Biochemist: How does a nanobody grip a site where greasy strand side chains lie beside loops rich in glycine and proline? The target is a DUF3224 domain-containing protein from the Terrabacteria group.

Its sequence is: MLGDLIGEEQGRITVQRVLPSEHGLPPSVETTFQASGTLLGVTISDMGTYVGTLRPDGTLYGTGTGVIMSPDGAFASWQGTGVGTLGEGGTVSWRGSIVYLSDSPAFAGLRGVAGAFEWETDQSGKASGKLWAWR

The starting nanobody is: EVQLVESGGGLVQPGRSLTLSCAASGFTSSIGVVTWYRQAPGKQRELVAFIKNGEIYYADSVKGRFTISRDNAKNSIYLQMNSLRPEDTALYYCAASQGNRPYLIFKPPYWGQGTQVTVSS

Predicted complex (target, then binder):
Amino acid sequence: MLGDLIGEEQGRITVQRVLPSEHGLPPSVETTFQASGTLLGVTISDMGTYVGTLRPDGTLYGTGTGVIMSPDGAFASWQGTGVGTLGEGGTVSWRGSIVYLSDSPAFAGLRGVAGAFEWETDQSGKASGKLWAWR
Amino acid sequence: EVQLVESGGGLVQPGRSLTLSCAASGFTSSIGVVTWYRQAPGKQRELVAFIKNGEIYYADSVKGRFTISRDNAKNSIYLQMNSLRPEDTALYYCAASQGNRPYLIFKPPYWGQGTQVTVSS
Repeated sequence: MLGDLIGEEQGRITVQRVLPSEHGLPPSVETTFQASGTLLGVTISDMGTYVGTLRPDGTLYGTGTGVIMSPDGAFASWQGTGVGTLGEGGTVSWRGSIVYLSDSPAFAGLRGVAGAFEWETDQSGKASGKLWAWR
Repeated sequence: EVQLVESGGGLVQPGRSLTLSCAASGFTSSIGVVTWYRQAPGKQRELVAFIKNGEIYYADSVKGRFTISRDNAKNSIYLQMNSLRPEDTALYYCAASQGNRPYLIFKPPYWGQGTQVTVSS
């Protein structure tokens, strides 16, 4: 079951690219973003890239990776997978899972934690996210 | 009110050509993404082609045979279909948006009613 809210971010989509489809599948969309916020009480920046692929049921399947860093040089990487629901104006509401890798003491609380995330994009290219620890 | 109206469908023999037109009206700003979809009986709707920000895409099944274009002065979108095959038989839909965000390709806010293309030997 979901535990504590451990992170919040606000950011902006920086680039979106339409990628070639594979063997008759619809094209995928690659999205990059930059965001800032907090993770485990630590001020962070987050830079990520994810690819969303349209599924037959009309939802998007997404996978992504990224890096986070604090002003003091603490570092973590992440991998995420999720499902996206298309909204008006090309917006997407994402729900999914995320895992982290970090050797930084500031992020030691991420070890062994499966994260659950929400990620929302709006029509202006702004994005926001929330992260819960699944315990 | 935004409207998209397709025309140019019909019954043709294999190997022949058709030009589909899509007349757009009621847009308050430039049309951003323009898309053609088709749906054959008993099948899911599929993307045929789009123009986004000057970039053009064709589904593999129509590459080299179909050409999408637009005439901004007339607010019209065209699909030139050459070397038609029986598997091109479908209801063809024009779709469009005022924005250029990529996911508008998959969920465009404006759709036409469709025009039937039948390719029969």

Structural biologist: It has to cover nonpolar surface without stranding polar backbone groups. All structures and outcomes here are computed predictions, not measurements. Numbering runs sequentially along each chain, with no antibody scheme. Each trial is compared with the parent, the best design so far.

Biochemist: Can I make Arg101→Gly in the binder's CDR3 without losing binding?

Structural biologist: Yes, predicted binding holds steady. Arginine rests against target Gln123, but the glycine variant cannot be placed reliably, so contacts don't explain the tie. The parent stays.

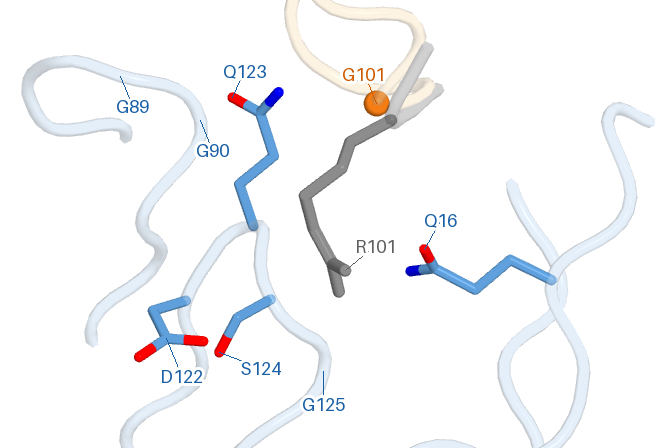
Arg101→Gly near target Gly89, Gly90 and Gln123, with the old side chain gray, the new residue orange and target residues blue. Here and below, any dashes link polar atoms that lie close in one sampled model; the description keeps to bonds found in a majority of the models.

Biochemist: Tell me if Tyr57→Asp in CDR2 compromises binding.

Structural biologist: It doesn't; it strengthens predicted binding. Tyrosine hydrogen-bonds to target Ser21 and lies against Pro27, while aspartate only grazes Pro20 and Ser21. Binder Phe50 replaces Leu47 against target Pro27, and binder Lys52 and Phe106 reach target Val18 and Val29, respectively. Removing the ring may let its neighbors settle closer. This becomes the parent.

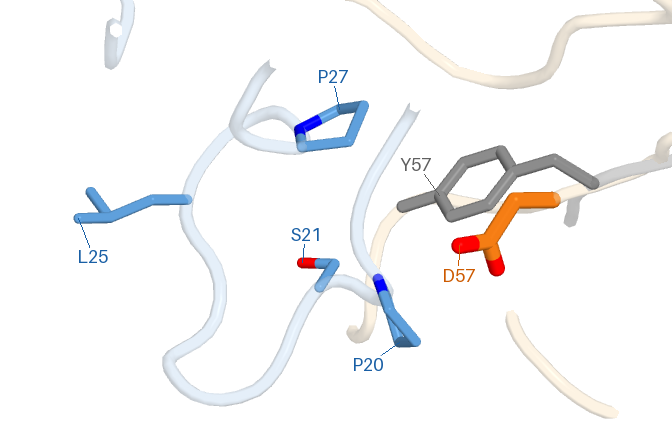
Tyr57→Asp beside target Pro20, Ser21, Leu25 and Pro27.

Biochemist: What affinity change is expected from Phe50→Trp with Phe106→Trp?

Structural biologist: A large predicted decrease. Phe50 in CDR2 covers target Pro27, and Phe106 in CDR3 nestles among target Pro26, Pro27, Val29, Leu54 and Leu60. The variant has no dependable placement. The larger rings may not fit, though neither can be blamed alone. Both phenylalanines stay.

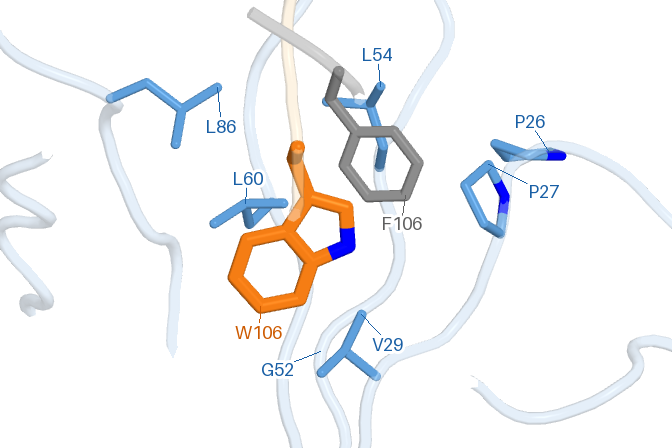
Phe106→Trp among target Pro26, Pro27, Val29, Leu54 and Leu60.

Biochemist: True or false: Leu104→Val with Ile105→Tyr, both in CDR3, binds less tightly than the parent.

Structural biologist: True, far less tightly in the prediction. Leu104 lies over target Gly89 and Gly90, and Ile105 just brushes target Val18. Where the replacements sit is uncertain. Valine's branching or tyrosine's bulk could disturb the loop, and neither is kept.

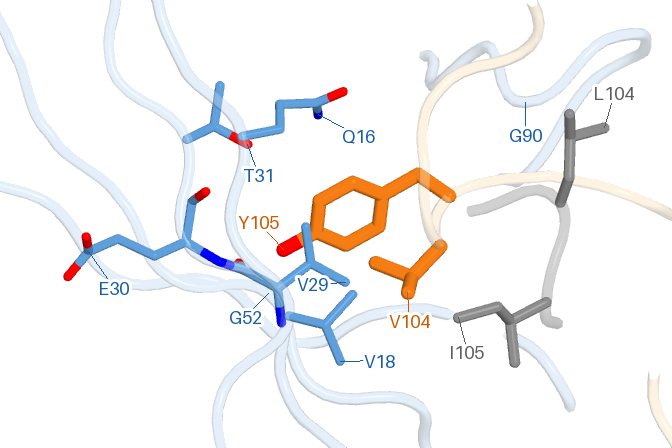
Leu104→Val and Ile105→Tyr laid onto the parent's pose, near target Val18, Val29 and Gly90.

Biochemist: Compare Tyr103→Lys plus Lys107→Gln with the parent: which binds more tightly?

Structural biologist: The parent, by a wide predicted margin, so it stays. In CDR3, Tyr103 contacts target Val29, Leu60, Leu86, Gly90 and Val92, while Lys107 leans on target Leu86 and hydrogen-bonds to its backbone. No convincing complex emerges for the variant. Burying a charge in that greasy patch is plausibly costly, but the glutamine may contribute too.

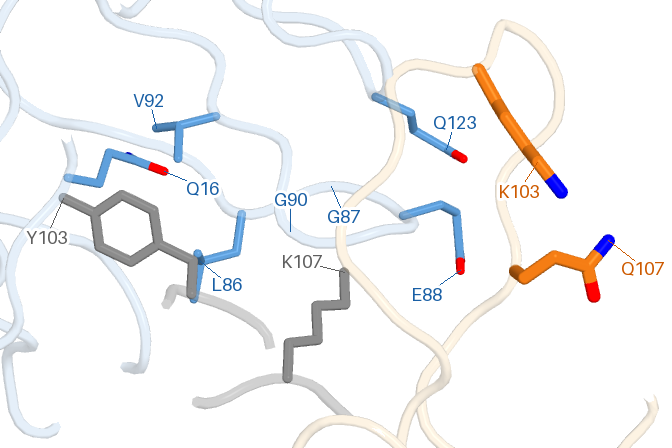
Tyr103→Lys and Lys107→Gln laid onto the parent's pose, near target Leu86, Gly87 and Val92.

Biochemist: Can I introduce Arg101→Asn and Pro109→Asp without losing binding?

Structural biologist: Yes, binding is predicted to improve. In this parent, Arg101 hydrogen-bonds to the target backbone at Gly89 and Gln123; asparagine instead sits against Gly90 and bonds to its backbone. Pro109, also in CDR3, has no steady contact, whereas aspartate bonds to the backbone of target Gly89. Binder Pro102 loses target Val18. Glycines leave their backbone accessible, which may suit short polar partners. The pair shares the credit and enters the parent.

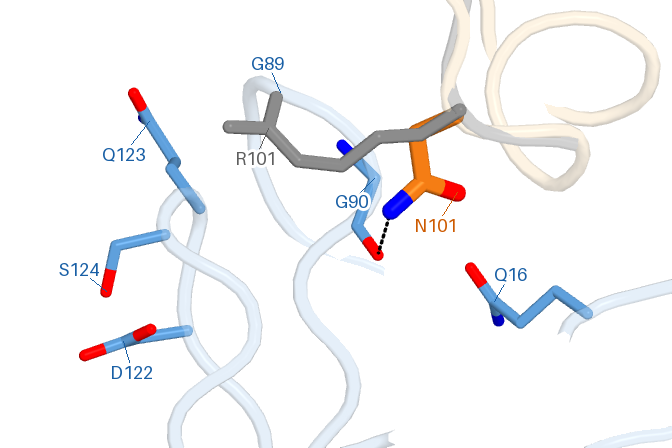
Arg101→Asn near target Gly89, Gly90 and Gln123.

Biochemist: Tell me whether Phe106→Tyr compromises binding.

Structural biologist: No, predicted binding is intact. The ring keeps its partners and adds target Leu86, plus hydrogen bonds to the target backbone at Pro27 and Gly52. Binder framework Asp60 loses its bond to target Gly24. That loss, or the cost of stripping water from the hydroxyl, may offset the gains. The parent keeps phenylalanine.

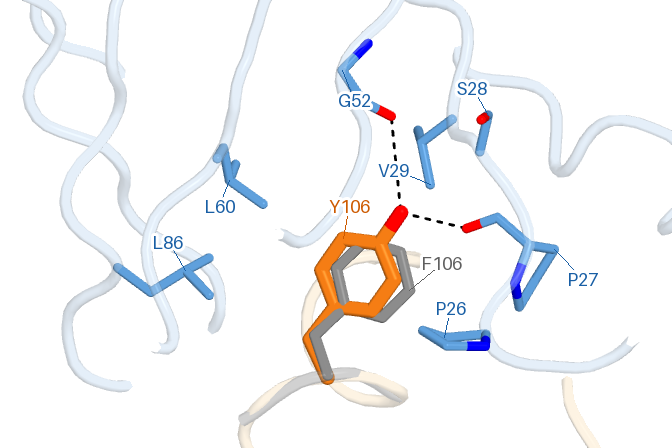
Phe106→Tyr among target Pro27, Val29, Gly52 and Leu86.

Biochemist: What is the expected affinity change for Asn53→Asp with Leu104→Ala?

Structural biologist: A predicted decrease. Position 53 in CDR2 has no steady target contact either way. Alanine loses leucine's contact with target Gly89 and Gly90, and binder Asp109 loses its bond to Gly89, although Phe106 gains target Leu86. A looser hold on the glycine loop may be responsible, but the added charge isn't tested separately. Neither is kept.

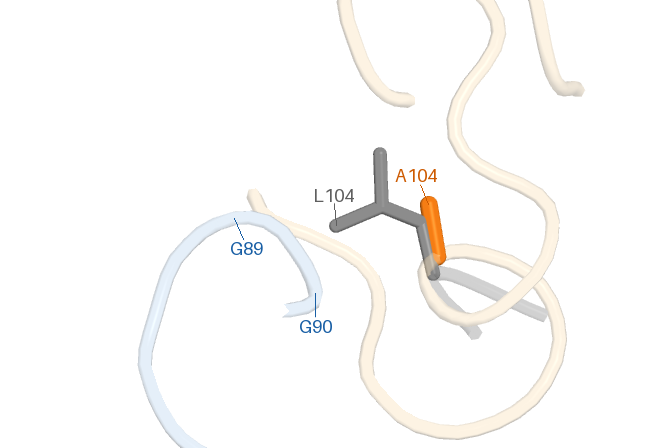
Leu104→Ala beside target Gly89 and Gly90.

Biochemist: True or false: Tyr58→Met with Tyr103→Leu binds less tightly than the parent.

Structural biologist: True, modelled binding is weaker. Either residue at CDR2 position 58 merely skims target Leu25. Leu103 retains target Val29, Leu86 and Gly90 but misses Leu60 and Val92, and binder Asn101 stops resting against Gly90. This suggests the patch needs reach as well as greasiness, though the substitutions come together. The parent stands.

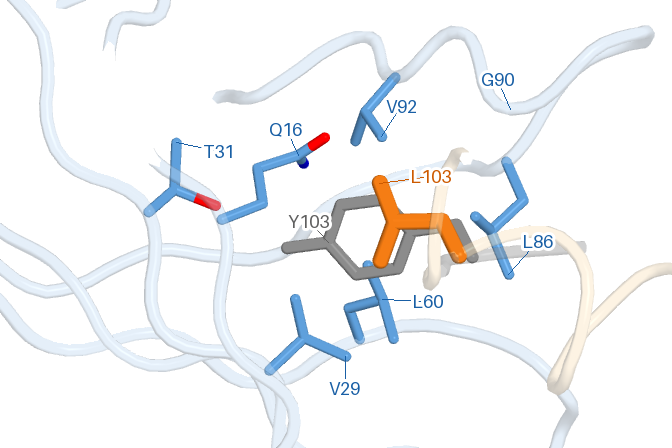
Tyr103→Leu among target Val29, Leu60, Leu86 and Val92.

Biochemist: Which binds more tightly, the parent or Lys52→Val with Leu104→Asn?

Structural biologist: Neither; their predictions look equivalent. In CDR2, valine only grazes target Val18, which lysine lies against. Asn104 keeps target Gly89 but not Gly90, and binder Lys107 loses its bond to target Leu86. Binder Phe50 and Phe106 gain target Val18 and Leu86, respectively, perhaps compensating. Leucine seems replaceable here, but the parent is unchanged.

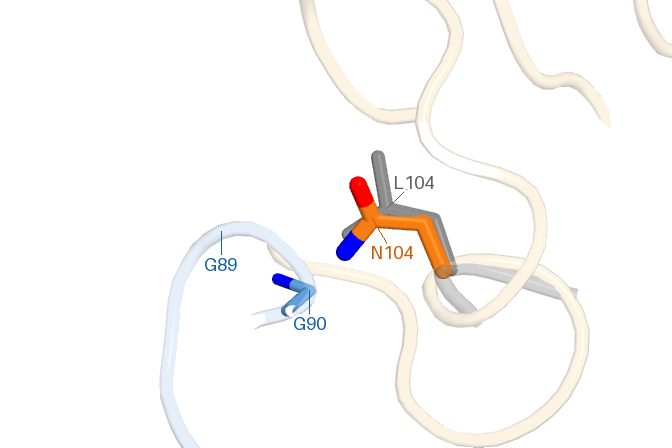
Leu104→Asn beside target Gly89 and Gly90.

Biochemist: Can I combine Pro102→Thr and Tyr103→Lys without losing binding?

Structural biologist: No, predicted binding drops sharply. Pro102 sits against target Gln16 and Val29, next to Tyr103 in its hydrophobic patch. The variant's contacts cannot be assigned with confidence. Lysine at 103 is again suspect, but losing proline's rigidity could also matter. Neither carries forward.

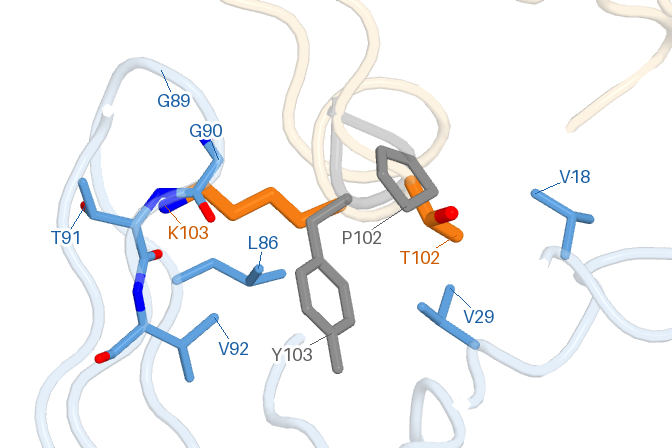
Pro102→Thr and Tyr103→Lys laid onto the parent's pose, near target Val29, Leu86 and Val92.

Biochemist: Tell me if Pro102→Gly with Phe106→Gln compromises binding.

Structural biologist: Yes, severely, by prediction. Gly102 trades proline's packing for a backbone hydrogen bond to target Gln16. Gln106 bonds to the backbone of target Pro27 but gives up Val29 and Leu60. Binder Ile105 gains target Val18, while binder Asp60 and Tyr103 lose their respective links to target Gly24 and Gly90. The new bonds probably cannot repay lost nonpolar burial and a floppier loop. The parent stays.

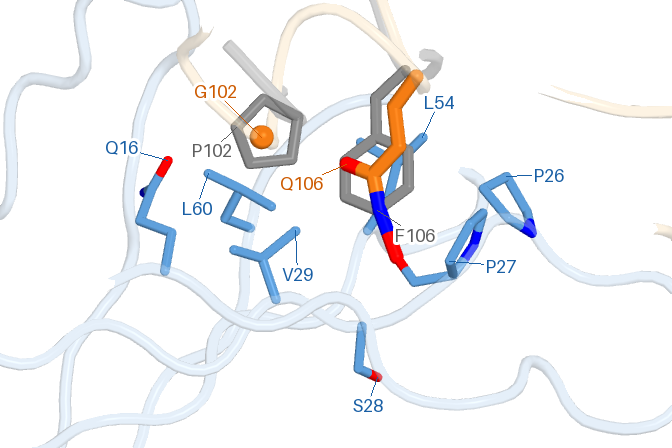
Pro102→Gly and Phe106→Gln near target Gln16, Pro27, Val29 and Leu60.

Biochemist: What affinity change is expected for Phe50→Tyr with Glu55→Gln in CDR2?

Structural biologist: A predicted increase. Phe50 meets target Leu25 in this parent, and tyrosine spans both Leu25 and Pro27. Gln55 settles against target Val18, which glutamate hardly reaches, and binder Ile105 joins it. A neutral amide may suit that nonpolar surface better than a charge, although either substitution could drive the gain. Both enter the parent.

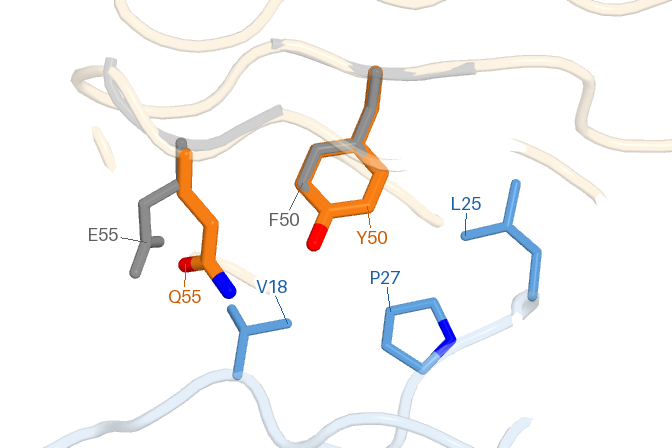
Phe50→Tyr and Glu55→Gln beside target Val18, Leu25 and Pro27.

Biochemist: True or false: Leu104→Gln with Asp109→Ile binds less tightly than the parent.

Structural biologist: True, computed binding weakens. Glutamine only brushes target Gly89 and Gly90, which leucine covers, and isoleucine's side chain cannot make aspartate's hydrogen bond to Gly89. Since asparagine is tolerated at 104, the missing bond is a plausible cause, though not an isolated one. Both are set aside.

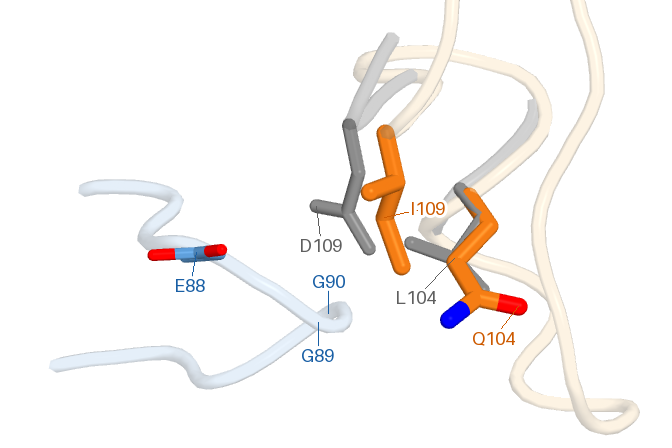
Leu104→Gln and Asp109→Ile beside target Glu88, Gly89 and Gly90.

Biochemist: Compare Ile105→Val with the parent: which binds more tightly?

Structural biologist: The parent is predicted to, by far. Valine is one carbon smaller and loses steady contact with target Val18. Reach may matter, but that contact alone hardly explains so large a drop. Isoleucine stays.

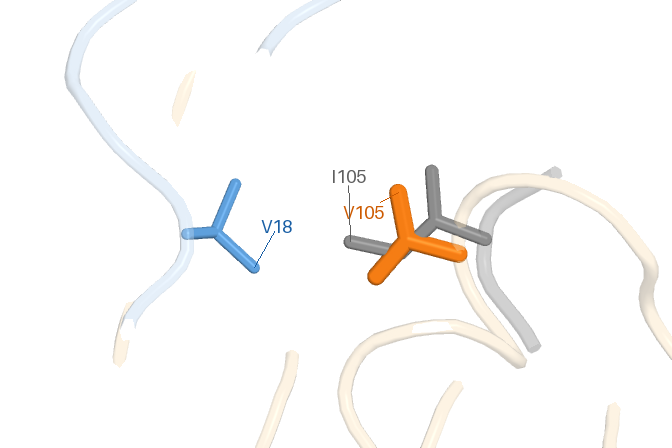
Ile105→Val beside target Val18.

Biochemist: Can I make Tyr58→Asn and Asn101→Ser without losing binding?

Structural biologist: No, binding is expected to drop. Position 58 remains marginal, near target Leu25. Serine loses asparagine's packing and hydrogen bond at target Gly90, perhaps because it is shorter, and binder Lys52 and Ile105 come off target Val18. The two substitutions' effects cannot be separated, and the parent stands.

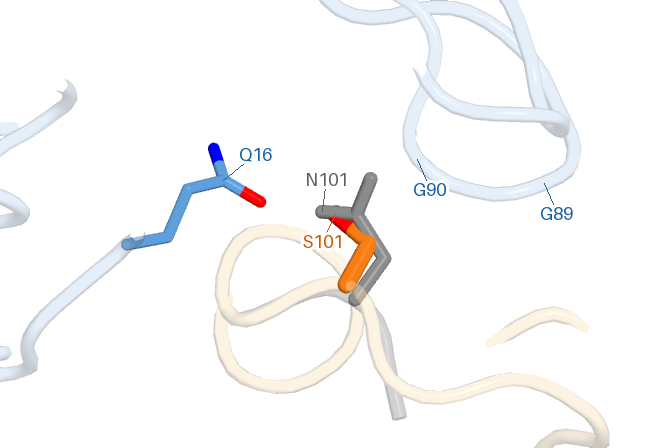
Asn101→Ser near target Gln16, Gly89 and Gly90.

Biochemist: Which design is best overall?

Structural biologist: The one carrying Phe50→Tyr, Glu55→Gln, Tyr57→Asp, Arg101→Asn and Pro109→Asp. Its predicted binding is far better than the starting design's, with moderate confidence in the interface.

Its sequence is: EVQLVESGGGLVQPGRSLTLSCAASGFTSSIGVVTWYRQAPGKQRELVAYIKNGQIDYADSVKGRFTISRDNAKNSIYLQMNSLRPEDTALYYCAASQGNNPYLIFKPDYWGQGTQVTVSS

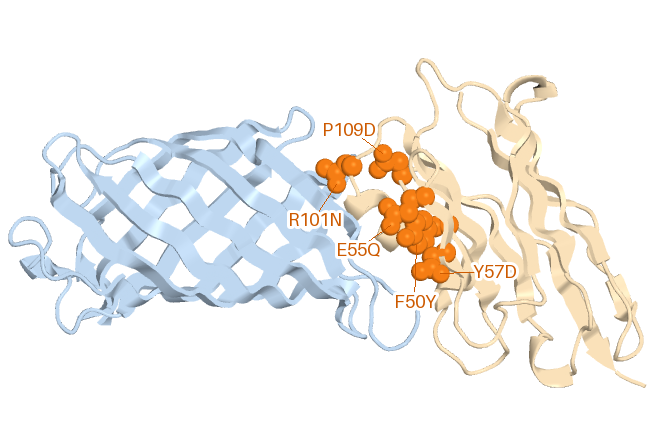
The final complex, with the target pale blue, the binder pale orange and side chains that differ from the start as orange spheres.

Biochemist: So what does this target want from a binder?

Structural biologist: The predictions favor a hydrophobic CDR3 core: Tyr103 reaching target Leu60, Leu86 and Val92, and phenylalanine or tyrosine at 106 against target Pro26, Pro27 and Leu54. Beside them, Pro102 meets target Gln16 and Val29, and Ile105 meets target Val18.

Around that core, they favor short polar side chains, Asn101 and Asp109, bonding to the backbone of the target's glycine loop, with leucine or possibly asparagine at 104 lying against it. In CDR2 they favor aspartate over tyrosine at 57, and the pairing of Tyr50 over target Leu25 and Pro27 with neutral Gln55 at target Val18.

They argue against shortening Ile105 to valine. With the caution that paired substitutions require, they also disfavor lysine or leucine at 103, glutamine at 106, replacing Pro102, tyrosine at 105, tryptophans at 50 and 106, and giving up the hydrogen bonds to the glycine loop.